# A three-helix minibinder and a DUF4430 protein

Our starting design is an 85-residue minibinder of three helices, sitting against a DUF4430 domain-containing protein from Clostridia. All the structures and effects we discuss come from computation, not experiment.

Here is the target: MDRKKTLGFAALFIVAVIAADYLQNGREMSVYNSRSLTAGAIKQEHLIVVVNRLYIPDKMDCAREIVRKCRENDFSNIRFSYDYGIPNELHAAIYLSEHDVKRGKPVFTLSYTVKGGTLTDYNIVDNPQEFELVIE

And here is the starting binder: GPEEEEMLAGIRQREENLEELHRYRRERRERRARSQGNQKADDKEVLRLLRKIIAAAVRIAGPDDKEVVRAVEALADAIASFLGL

Binder helices 2 and 3 cradle the target's greasy N-terminal helix, with a salt bridge region at either end: binder D65 and E67 meet target K5, and binder D43 meets target R27. Helix 1 lies on a separate patch, mainly target N77 to Y84.

Each round makes swaps in the best binder so far, which we call the reference, and compares the result with it.

## Along the target's N-terminal helix

We begin with V68F and V72A, which are predicted to leave us with a much stronger binder. Binder V68 touches target G8 and F9; the phenylalanine also reaches target L12, which the smaller A72 still contacts. Binder L50 and I53 pick up target V15. Perhaps redistributing bulk lets the helices settle together, though we cannot divide the credit. Both swaps enter the reference.

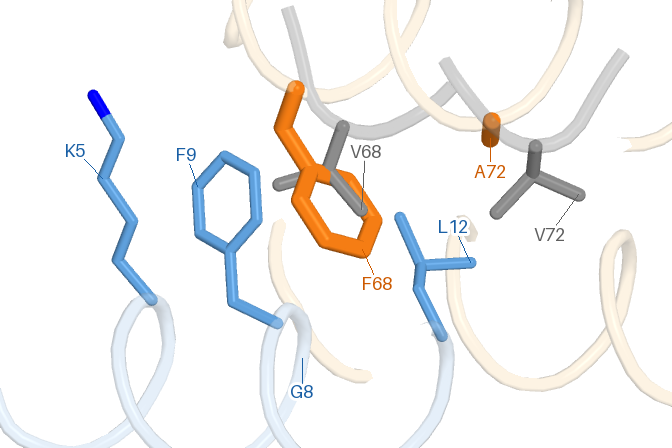
V68F and V72A beside target K5, G8, F9 and L12, with old side chains gray, new ones orange and target residues blue. Dashes in these pictures mark polar contacts in a single prediction; the text follows the consensus of the predictions, so the two can differ.

If we make E67V and I79L, binding is likely to be poorer. Binder L79 keeps target A19 and adds L23, but valine at 67 cannot form the salt bridge to target K5. That lost charge pair may outweigh the extra packing. We keep the reference.

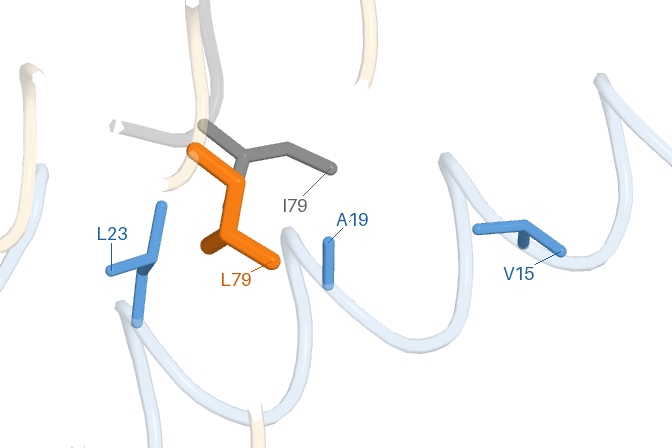
I79L with target V15, A19 and L23.

## Helix 1 and the ends of the cradle

For R28I with L83Q, the model expects binding to fall sharply. In the reference, binder R28 hydrogen-bonds to target S34, and binder L83 rests against target Y22, L23 and R27. The variant cannot be placed reliably, so we have no new contacts to read. A polar amide may suit the leucine's site poorly, and we drop the pair.

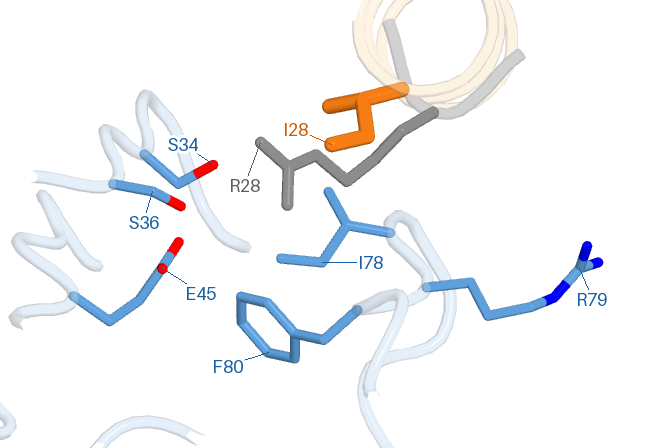
R28I among target S34, E45, I78 and R79.

S35A with D43V is flagged for a large drop in predicted affinity, and we set it aside. Binder S35 ordinarily touches target N77, while binder D43 hydrogen-bonds to target Y22 and pairs with R27. Valine can do neither of the aspartate's jobs, a plausible cause, although there is no trustworthy complex to inspect.

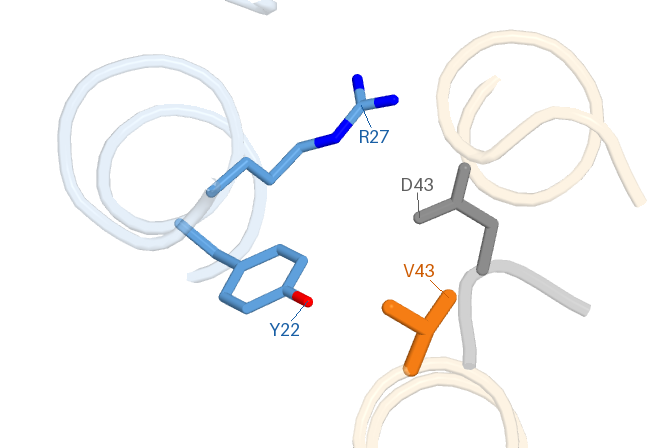
D43V with target Y22 and R27.

The D65W and I79W variant is modelled as binding far less tightly than the reference, which stays. Binder D65 supplies a salt bridge to target K5, and binder I79 fits against target A19. The tryptophans remove that charge and may crowd the target helix, but their placement is too uncertain to say.

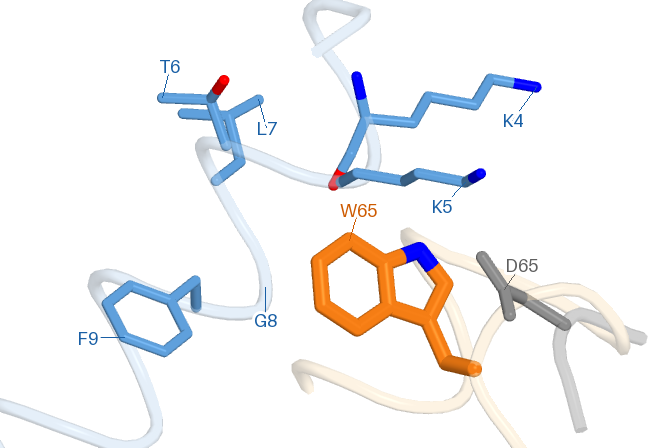
D65W beside target K4 through F9.

Swapping in Y24E and L83E should, by prediction, leave a much weaker binder. Binder Y24 lies along target R79 to S81 and hydrogen-bonds to their backbone, while binder L83 covers the end of the target helix. No dependable arrangement emerges, possibly because two packing residues have become charged. Neither swap is kept.

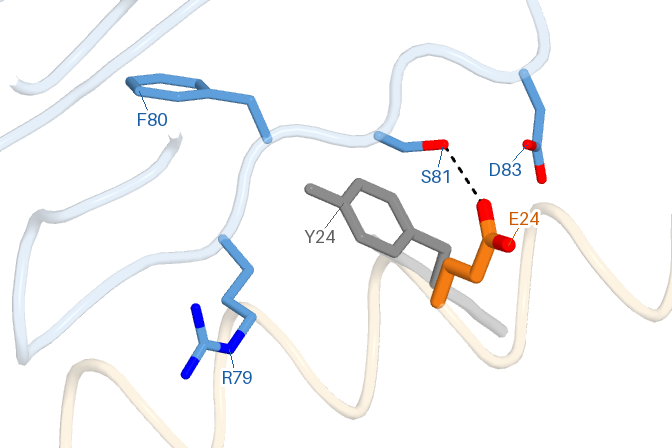
Y24E with target R79, F80, S81 and D83.

## The middle of the cradle

If Q36R and A72M are made, binding is likely to be much poorer. Binder position 36 only grazes the target either way. Binder M72 adds target A11 to its L12 contact, yet binder L50 and I53 lose target V15, and binder I54 loses target L12. This suggests that the longer side chain props helix 2 away. We stay with the reference.

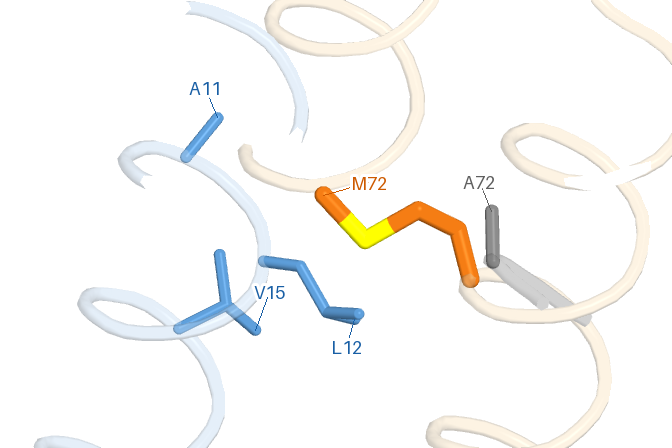
A72M with target A11, L12 and V15.

## The patch around target N77 and R79

For N17D with R28Q, the model expects binding to hold. Binder position 17 gives up a marginal contact with target Y84. Binder Q28 keeps target I78 and exchanges the hydrogen bond to target S34 for one to the R79 backbone. It looks like an even trade, and the reference stands.

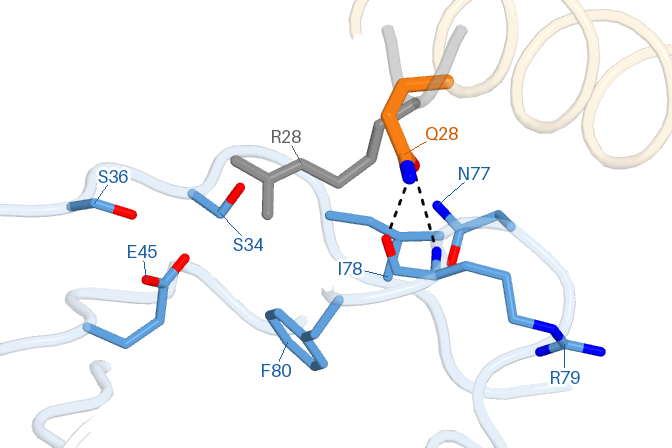
R28Q among target S34, E45, I78 and R79.

R32N with D65E comes back with predicted affinity down. Binder R32 lies against target N77 with a backbone hydrogen bond, whereas asparagine hardly reaches it. Binder E65 remains acidic but loses the salt bridge to target K5, so geometry may matter as well as charge. Either loss could be responsible, and we keep neither swap.

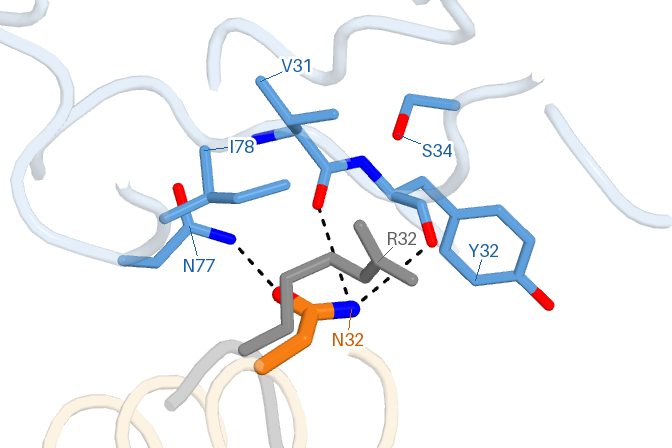
R32N with target Y32, S34, N77 and I78.

The R28M and F68V variant is computed to bind about as tightly as the reference, which we retain. Binder M28 loses the hydrogen bond to target S34 but lies against I78 and R79. Binder V68 keeps target F9 and trades G8 and L12 for K5, while binder A57 picks up target L12. So the ring at 68 appears dispensable in this setting.

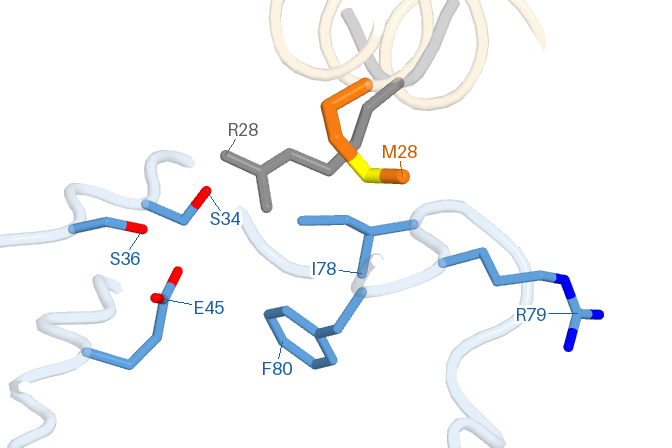
R28M among target S34, E45, I78 and R79.

## Around target V15 and L23

Swapping in I53L and F82A is predicted to give a stronger binder. Binder L53 touches target V15, as the isoleucine does. Binder A82 keeps target L23 and lets go of target L54. Farther along, binder A57 gains target L12 and binder I60 gains target L7, so the pair may let helix 2 seat more fully. This becomes our reference.

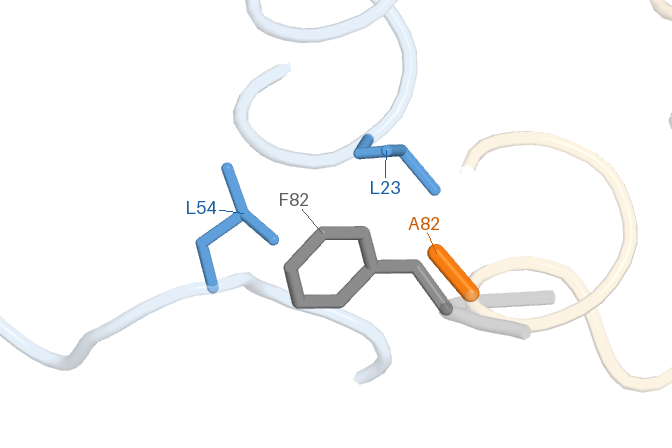
F82A with target L23 and L54.

If we now make R31A and L53F, binding is likely to be comparable. Alanine removes the positive charge of binder R31 from beside target R79, but also most of its contact with target N77. Binder F53, despite its size, only brushes target V15. Relieved repulsion may offset lost packing, and the reference is unchanged.

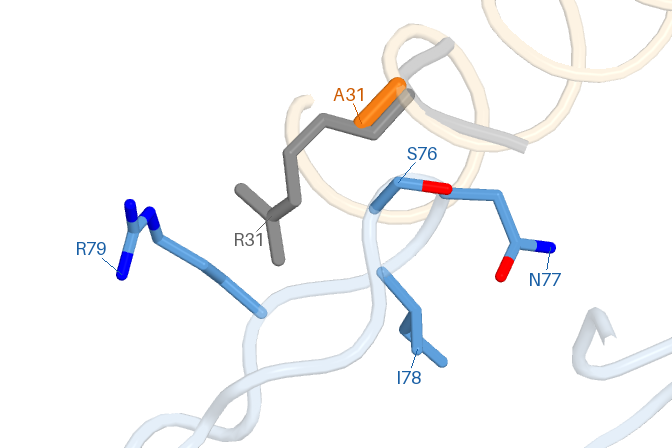
R31A beside target S76 through R79.

For F68V with L83Y, the model expects a steep fall in binding. Binder V68 retains only target F9, and binder Y83 keeps target Y22 and L23 but loses R27. Binder R28 also loses its links to target S34 and E45. Since F68V is tolerated in an earlier round, suspicion falls on the tyrosine or the combination, though the background differs too. We discard both.

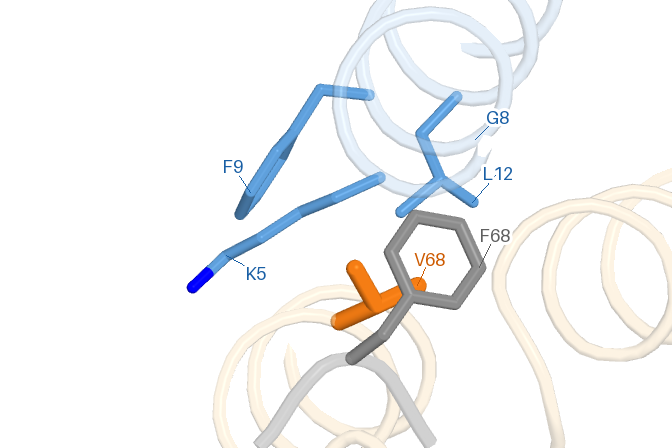
F68V with target K5, G8, F9 and L12.

## Helix 1 and the loop beyond it

R28M with A61V registers as flat in predicted affinity. Binder M28 exchanges arginine's polar links to target S34 and E45 for contact with R79. Binder V61 rests on target K5, which alanine only skims, but binder A57 and I60 lose target L12 and L7. The changes seem to cancel, so the reference remains.

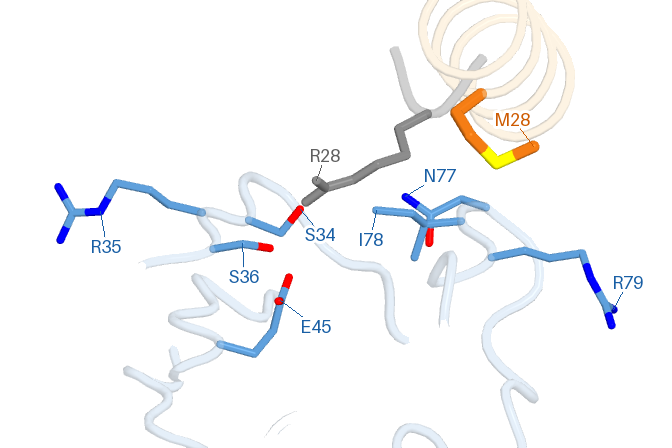
R28M among target S34, E45, I78 and R79.

The Y24Q and R32K variant is expected to bind about as tightly as the reference. Binder position 24 leaves target R79 and S81 for Y84, and binder position 32 leaves target N77 for a hydrogen bond to the Y32 backbone. Helix 1 apparently has several similarly useful contacts available. We do not carry these swaps forward.

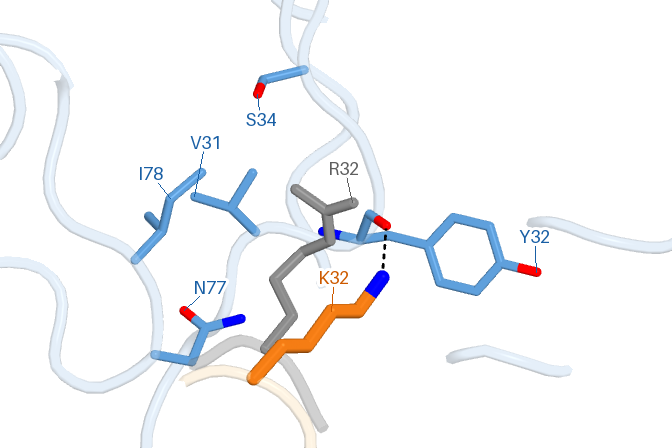
R32K with target Y32, S34 and N77.

Swapping in R28M and S35G is predicted to leave a stronger binder, and we keep both. The pose shifts: binder position 28 leaves target S34 and E45 to lie against Y22, and binder G35 gives up serine's contacts with target S76 and N77. Binder E4 and R25 form salt bridges to target R3 and D21, and binder M7 meets target K4. R28M brings no gain with its other partners, so glycine's flexibility may help helix 1 relocate, but S35G is never tested alone.

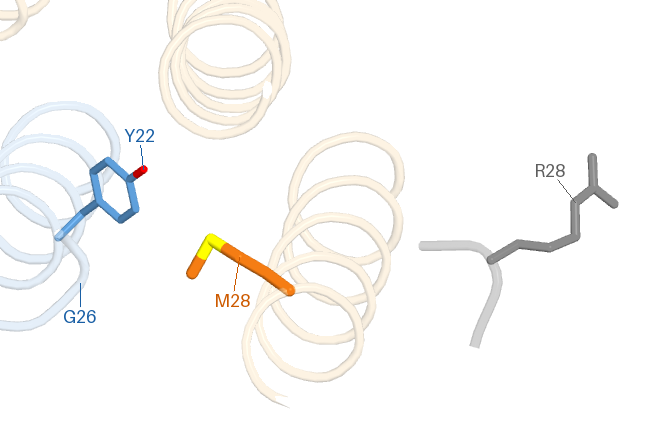
R28M with target Y22 and G26, the old binder laid onto the new pose.

## The whole interface

That variant is our best overall, with far better predicted binding than the start. It carries R28M, S35G, I53L, V68F, V72A and F82A.

Its sequence is: GPEEEEMLAGIRQREENLEELHRYRREMRERRARGQGNQKADDKEVLRLLRKLIAAAVRIAGPDDKEFVRAAEALADAIASALGL

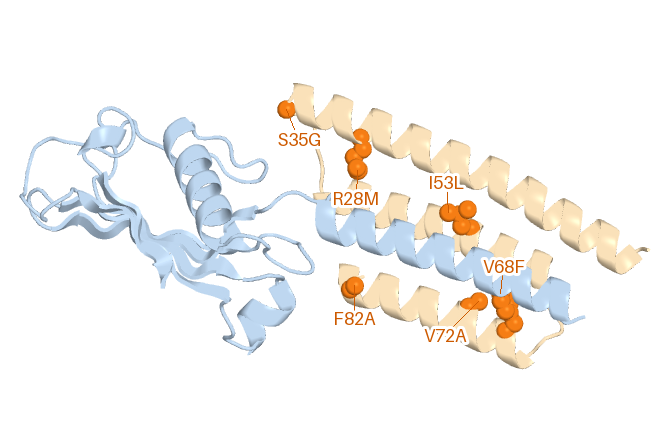
The final complex, with the target pale blue, the binder pale orange and side chains that differ from the start as orange spheres.

So what does this target want? The predictions favor a hydrophobic cradle around its N-terminal helix. Binder L50, I54, F68, L75 and I79 cover target G8 to A19, and binder L83 covers target Y22, L23 and R27. Alanine is favored at binder 72 and 82, although paired swaps leave each residue's share uncertain.

They also favor complementary charges at the ends: binder D65 and E67 for target K5, and binder D43 for target R27, with a hydrogen bond to Y22. Helix 1 is more adaptable. In the best pose it joins the same target helix, offering an acid at 4, a base at 25 and hydrophobic side chains at 7, 21 and 28.

What the predictions suggest avoiding is disturbing the acids at binder 43, 65 and 67, adding bulk at 72 or 79, and replacing the leucine at 83 with a polar, charged or aromatic side chain.